A leucine on one of the target's helices sits in the middle of the site we are looking at, with a valine, another leucine and several glycines along the same stretch and charged residues around the edges. The target is a MafI family immunity protein from Burkholderiales, possibly just one domain of it, and our starting point is a 90-residue minibinder. Every structure here is a model, and every effect on binding is a prediction made from those models, with nothing measured.

Here is the target: MIGVAMRYEYIAEILNKIFLELKEQRDIYEKYPNGILDFDVQMRNLDEYINSADEFGVAYEIIVVLLEKYSFKISGGNAVGLLEIGLVFGFKTSRDVDAQYSRR

And here is the starting binder: MSDEELLEMLVKFRDEKKDNSRDAAAADILKRLAIALGFGPDDPDGDEDYSPDEIKYIKRLMSIILKKFEDDDDEDAEFFKKVLKIFLSN

The predicted pose of the binder on its target:
Amino acid sequence: MIGVAMRYEYIAEILNKIFLELKEQRDIYEKYPNGILDFDVQMRNLDEYINSADEFGVAYEIIVVLLEKYSFKISGGNAVGLLEIGLVFGFKTSRDVDAQYSRR
Amino acid sequence: MSDEELLEMLVKFRDEKKDNSRDAAAADILKRLAIALGFGPDDPDGDEDYSPDEIKYIKRLMSIILKKFEDDDDEDAEFFKKVLKIFLSN
Repeated sequence: MIGVAMRYEYIAEILNKIFLELKEQRDIYEKYPNGILDFDVQMRNLDEYINSADEFGVAYEIIVVLLEKYSFKISGGNAVGLLEIGLVFGFKTSRDVDAQYSRR
Repeated sequence: MSDEELLEMLVKFRDEKKDNSRDAAAADILKRLAIALGFGPDDPDGDEDYSPDEIKYIKRLMSIILKKFEDDDDEDAEFFKKVLKIFLSN
């Protein structure tokens, strides 16, 4: 019960650190115009999902897609943090905690 | 490299990085993943094992993130890459 509030804060911390790294890499995103979303719109969406809407699962999914499709670089420590978050969100519904964040 | 050697290496790295909480937390995450992937000597709970589909998913995520710092020559990055490559080769 007490751990739920701490988990949200921890998840948000990791997602924000990765988000901050992506924000610095406009040139990587714009090198291959995919025609999906403008960089500024994508970063604004991530910021809103992490910091305003508490939609951490949505933010996680967007980050994974961005890392898969683009040649972004992130630090090893934050990359490993994303693995832990992936255990929470990646197989949704496999744990009680995951059901809260799942959109599928 | 033996399972015990891998786990000992992760504990040593974590202890050396006490002043950098992000790297120490990363080592703890990797240690838990190592046990979940079958590198531990015994699993006292058994119920914390991930399903084959969950293991497949997390390994795919490992391969994605590994590419994001593959060119990083930093000592800590090299350590994380070494561990992830061991996980992916298993």

That central leucine is the target's L83. The binder's second and third helices cover it and its neighbors V80 and L87, while the loop after the third helix runs beside target residues 73 to 79. Each round mutates the best binder so far, the incumbent, and is judged against it.

We begin with F to K at position 69 and D to A at position 71, a pair the calculation strongly disfavors. In the incumbent's loop, F69 rests on the target's G76 and A79, and D71 forms a salt bridge with its K73. The variant has no reliable pose. Small nonpolar residues probably welcome a ring more than a charge, but the lost bridge could matter too.

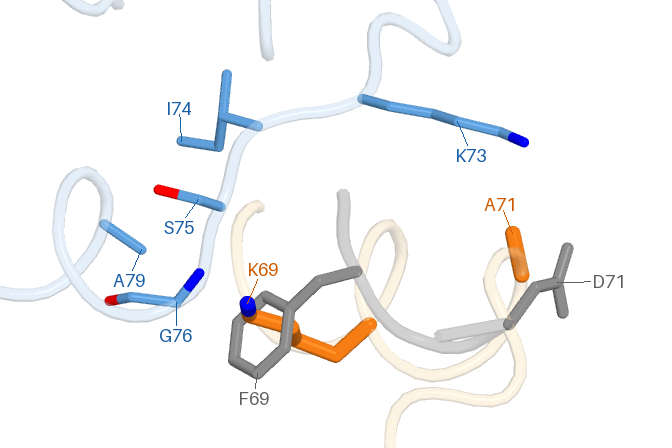
F to K at 69 and D to A at 71 near target K73, G76 and A79, with old side chains gray, new ones orange and target residues blue. In every panel, a dashed line is a polar contact in that particular model; a bond that most other predictions lack is treated as absent in the text.

Round two, L to F at position 30, is also heavily disfavored. This second-helix leucine touches target V80, and the ring reaches L83 as well. But the binder shifts, its I58 and M62 come off L83, and I58 leaves L87 too. The extra bulk seems to displace packing that was already in place.

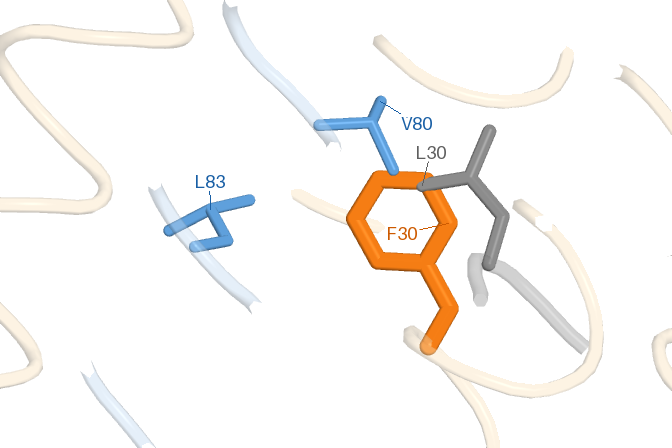
L to F at 30, with target V80 and L83.

Next come D to Y at position 23 and I to V at position 58, and the calculation disfavors them. Either residue at 23 only grazes target G77. On the third helix, the shorter valine keeps target L87 but exchanges L83 for F91. Less cover over the central leucine may be the cost, though the mutations are not tested apart.

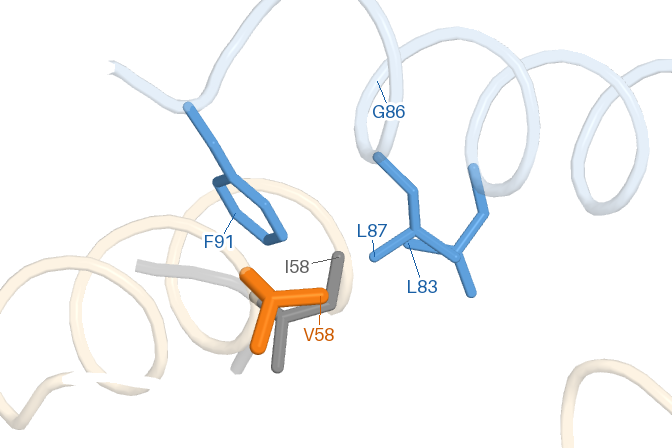
I to V at 58, with target L83, L87 and F91.

L to H at position 33, with F to E at position 69, is disfavored by a wide margin. The binder's L33 had lain against target L83 and L87, and its F69 against G76 and A79. With polar side chains facing both greasy patches, the model finds no convincing arrangement, and either mutation could be responsible.

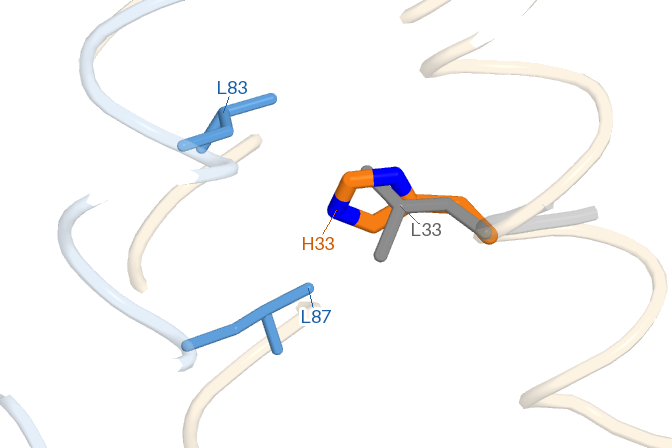
L to H at 33, laid onto the earlier design's pose, with target L83 and L87.

In round five we have R to E at position 22 and E to Q at position 54, and the calculation is indifferent. The binder's R22 hydrogen-bonds to target Y10 and leans on G77, whereas glutamate makes no lasting contact. Glutamine at 54 touches target F91 just as glutamate did. Apparently this arginine's contacts can be spared.

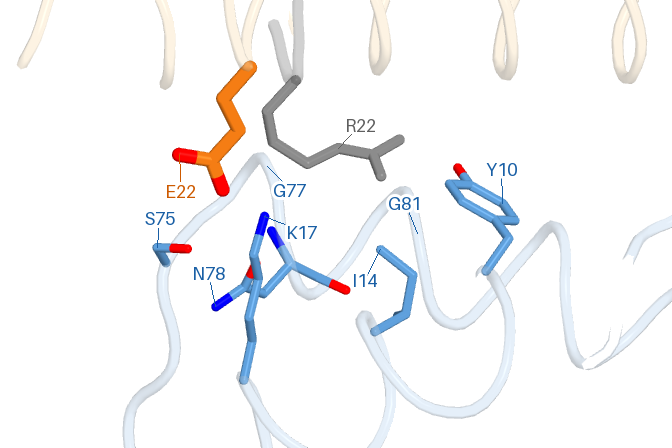
R to E at 22, with target Y10, I14 and G77.

R to Q at position 32, together with L to I at position 61, comes out about even. Position 32 gives up its salt bridge with target E84 and settles against L87. Position 61 keeps target V64, leaves L83, and picks up Y60, L82 and F91. The whole binder shifts, and gains and losses seem to cancel.

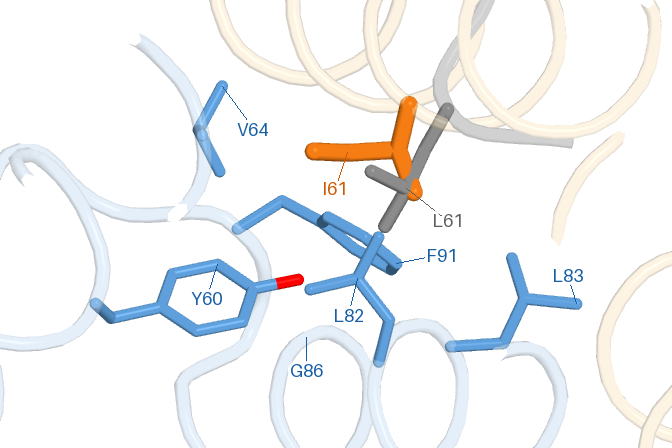
L to I at 61, with target Y60, V64, L82, L83 and F91.

Now take K to R at position 68 and E to R at position 70. The calculation favors this pair, and it becomes the incumbent. Both sit in the binder's loop. R68 preserves the lysine's hydrogen bonds to the target backbone at L67, Y70 and I74, and now lies against S71 and F72. E70 had no stable partner, but R70 forms a salt bridge with target E21, rests along K73 and I74, and bonds backbone to backbone with I74. A positive charge near E21 is an appealing explanation, although the gain belongs to the pair.

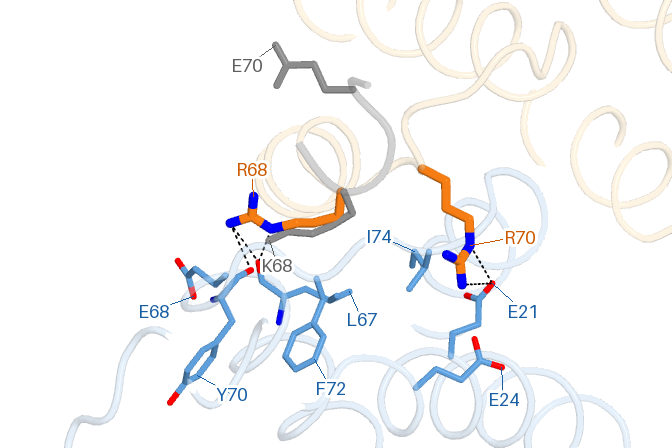
K to R at 68 and E to R at 70, with target E21, L67, Y70, F72 and I74.

Round eight brings R to L at position 32 and D to L at position 47, which are sharply disfavored, with no dependable pose. The binder's R32 loses the charge that paired with target E84, while D47, in a loop, had no regular contact to lose. Since glutamine at 32 was tolerated earlier, the missing bridge alone is an unlikely cause. Exposing greasy side chains might upset the binder itself, but the contacts cannot tell us.

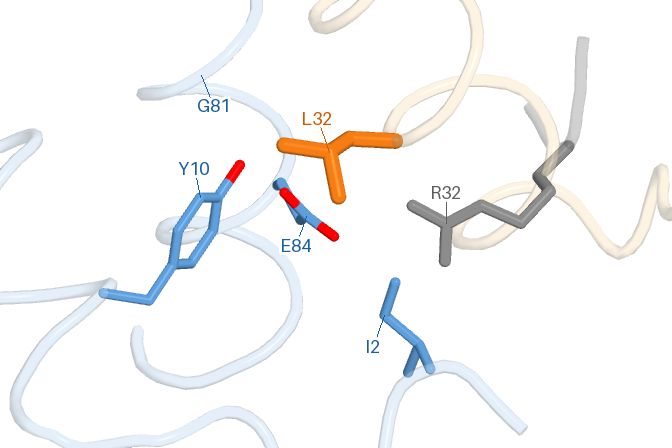
R to L at 32, laid onto the earlier design's pose, with target Y10, G81 and E84.

I to F at position 29 is favored by the calculation and joins the incumbent. From the second helix, isoleucine reached target V80 and E84. The ring keeps those and spreads over L83 and L87, taking over from the binder's L33, while its I58 returns to L83 and its Y57 meets target G86. This mutation comes alone, so it earns the credit. Unlike position 30, this spot appears to have room for a broad hydrophobic face.

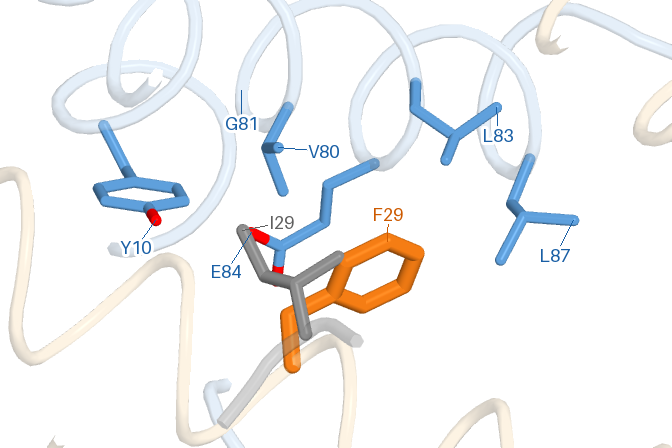
I to F at 29, with target V80, L83, E84 and L87.

E to Q at position 54, now by itself, makes no real difference. In this incumbent the glutamate has no persistent contact. Glutamine touches target F91, while the binder's L61 slips off target Y60. The charge at 54 seems to matter little.

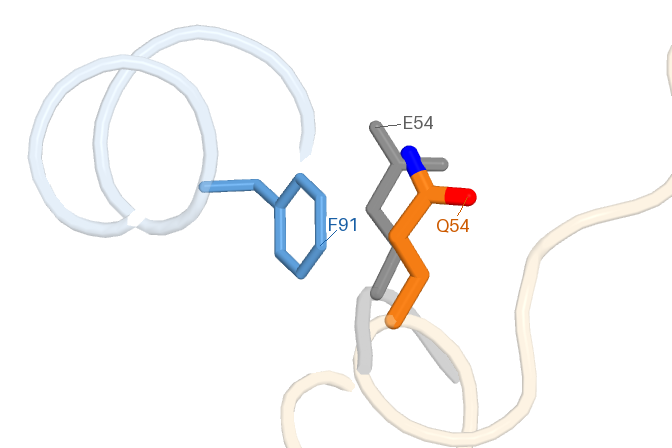
E to Q at 54, with target F91.

With F to T at position 29, the calculation disfavors the variant. Threonine still touches target V80 and E84, and even hydrogen-bonds to E84, but it cannot reach L83 or L87. The binder's L33 only partly fills in, returning to L87. Taken with the isoleucine, this suggests that covering the leucines is worth more here than a polar bond.

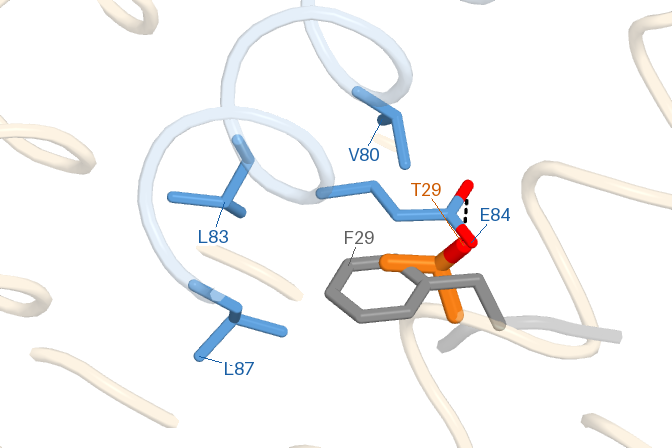
F to T at 29, with target V80, L83, E84 and L87.

Round twelve pairs A to Q at position 25 with L to R at position 61, and the result is a draw. Position 25 merely brushes target Y10 either way. Arginine at 61 leaves target L83 but stays on V64, hydrogen-bonds to Y60 and forms a salt bridge with the target's E61. Its long stem and charged tip plausibly suit this boundary between greasy and polar surface.

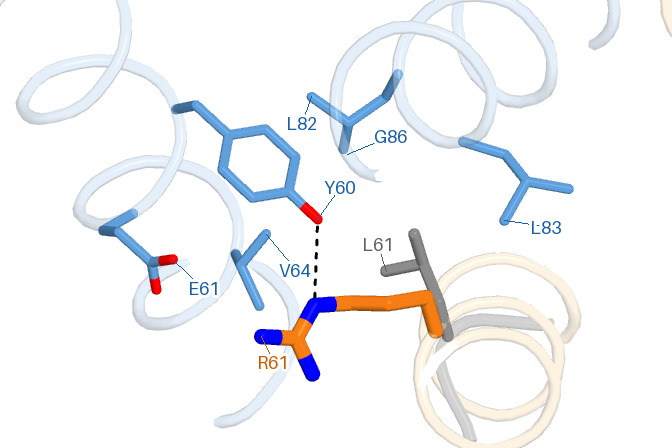
L to R at 61, with target Y60, E61, V64 and L83.

Then we have I to V at position 65 and F to Y at position 80. These are favored, and both pass into the incumbent. Valine, on the third helix, keeps target L83 and lets go of A79. Tyrosine, on the fourth, covers target G76, G77 and V80 just as phenylalanine did, and the binder's L84 now reaches L83. The helices may nestle a little better, but these modest changes do not clearly explain the gain or say which mutation supplies it.

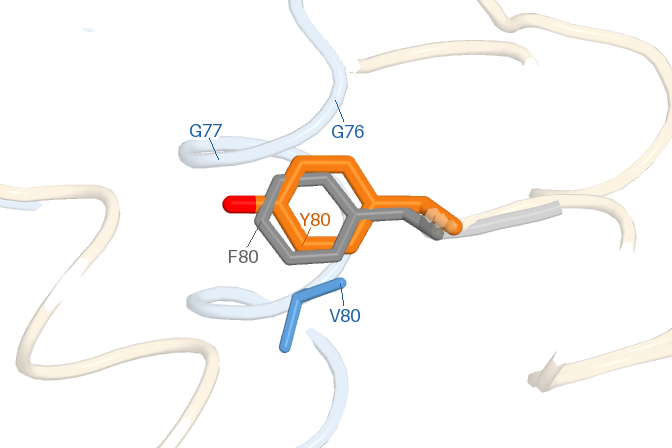
F to Y at 80, with target G76, G77 and V80.

The calculation disfavors R to A at position 22 combined with Y to E at position 57. Alanine loses the arginine's hold on target Y10, I14 and G77. Glutamate at 57, on the third helix, stays by target G90 and touches F91, but gives up G86 and the hydrogen bond to Y60. Glycines leave a flat surface that suits a ring, and R22 proved dispensable earlier, so I suspect the tyrosine, without being able to isolate it.

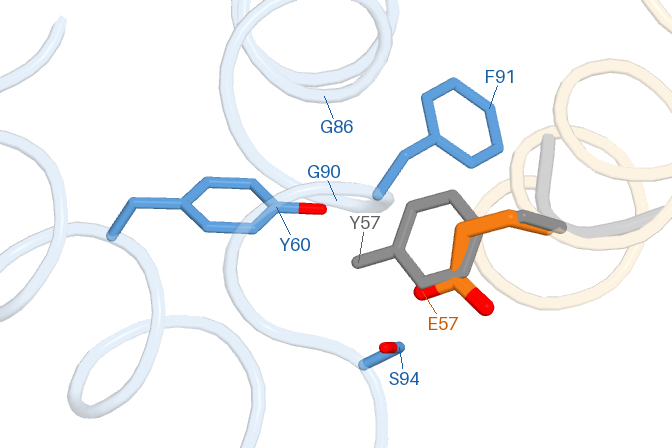
Y to E at 57, with target Y60, G86, G90 and F91.

A to R at position 25, with I to M at position 58, is neither favored nor disfavored. R25, on the second helix, stays on target Y10 and adds a salt bridge to E84. Meanwhile the binder's R22 loses its hydrogen bonds to Y10 and G77 and ends up near the target's positive K17. Methionine keeps target L87 but drops L83, so losing that contact at 58 is not always costly.

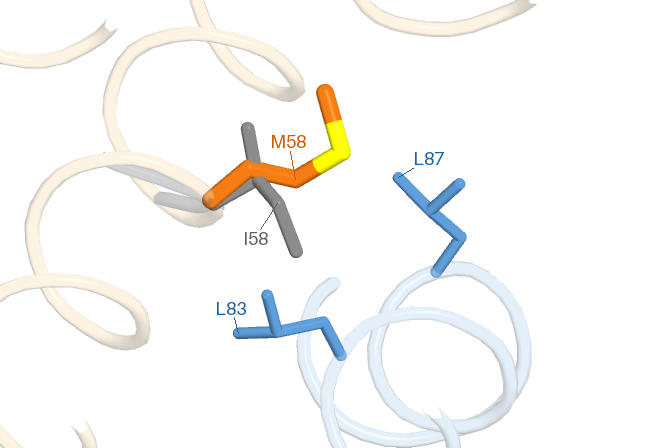
I to M at 58, with target L83 and L87.

Round sixteen is A to R at position 25 alone, and again the calculation sees little change. The bridge to target E84 forms, and the binder's R22 swaps its bonds to Y10 and G77 for ones to S75 and N78, close to K17. The new attraction may be offset by pushing a neighboring arginine toward a like charge.

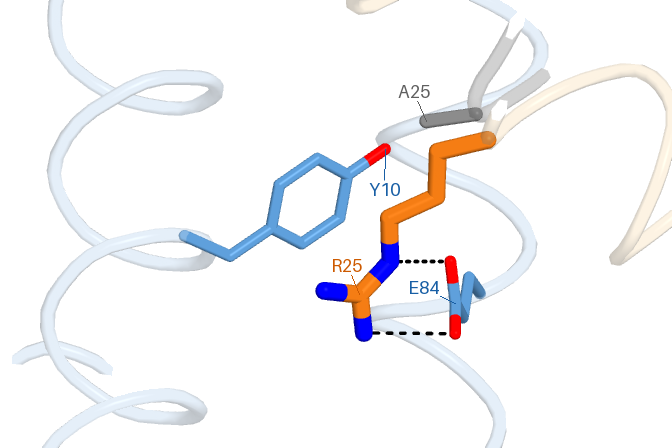
A to R at 25, with target Y10 and E84.

Combining A to R at position 25 with M to I at position 62 also leaves matters level. We see the same bridge to target E84 and a similar displacement of the binder's R22. Isoleucine sits on target L83 as methionine did, so either hydrophobic side chain seems to serve.

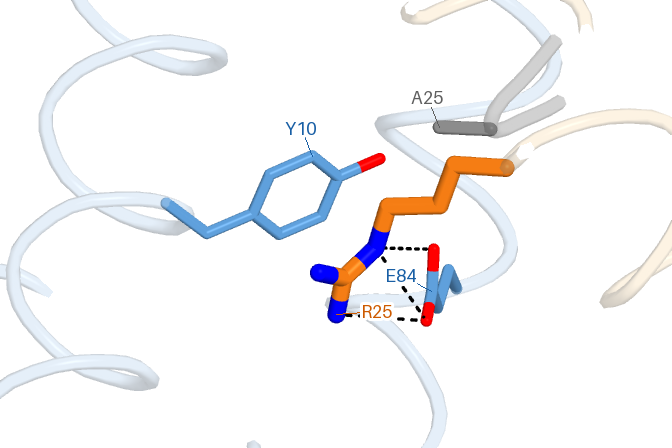
A to R at 25 in this paired variant, with target Y10 and E84.

D to E at position 53 and E to Q at position 54 register as neutral. Both original residues, on the third helix, touch target F91 in this incumbent. Q54 stays there and E53 loses touch, suggesting that this edge contributes little.

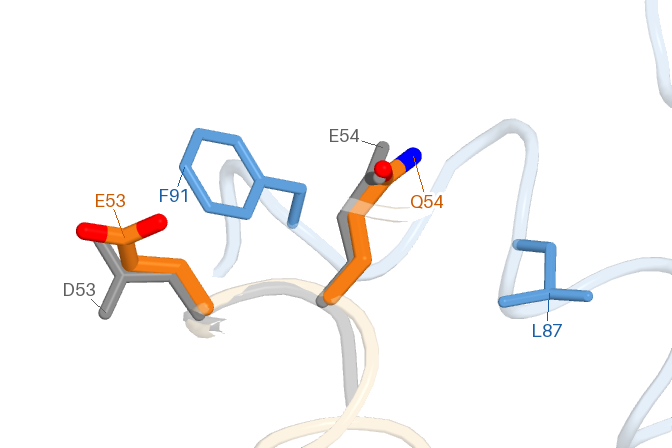
D to E at 53 and E to Q at 54, with target L87 and F91.

The best design overall is therefore the one from round thirteen. It carries K to R at 68, E to R at 70, I to F at 29, I to V at 65 and F to Y at 80. The calculation strongly favors it over the start, and its interface is modelled with confidence.

Its sequence is: MSDEELLEMLVKFRDEKKDNSRDAAAADFLKRLAIALGFGPDDPDGDEDYSPDEIKYIKRLMSIVLKRFRDDDDEDAEFYKKVLKIFLSN

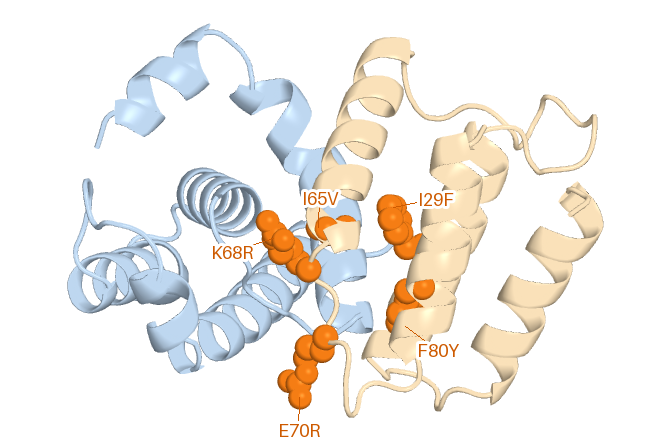
The final complex, with the target pale blue, the binder pale orange and side chains that differ from the start as orange spheres.

So what does this target want? The predictions favor hydrophobic cover over its V80, L83 and L87, most clearly from phenylalanine at binder position 29, supported by aliphatic side chains at 30, 58, 62 and 65. The preferred design also lays rings from 57, 69 and 80 over the target's glycines, and uses arginines at 68 and 70 to grip the target's loop backbone and E21, though all that evidence comes from paired mutations. Positions 25, 54 and 61 look tolerant, and extra salt bridges from 25 or 61 bring no predicted gain. The predictions argue against a ring at 30 and a small polar residue at 29, and, less certainly, against charge at 57 or 69, histidine at 33, and leucines at 32 and 47 together.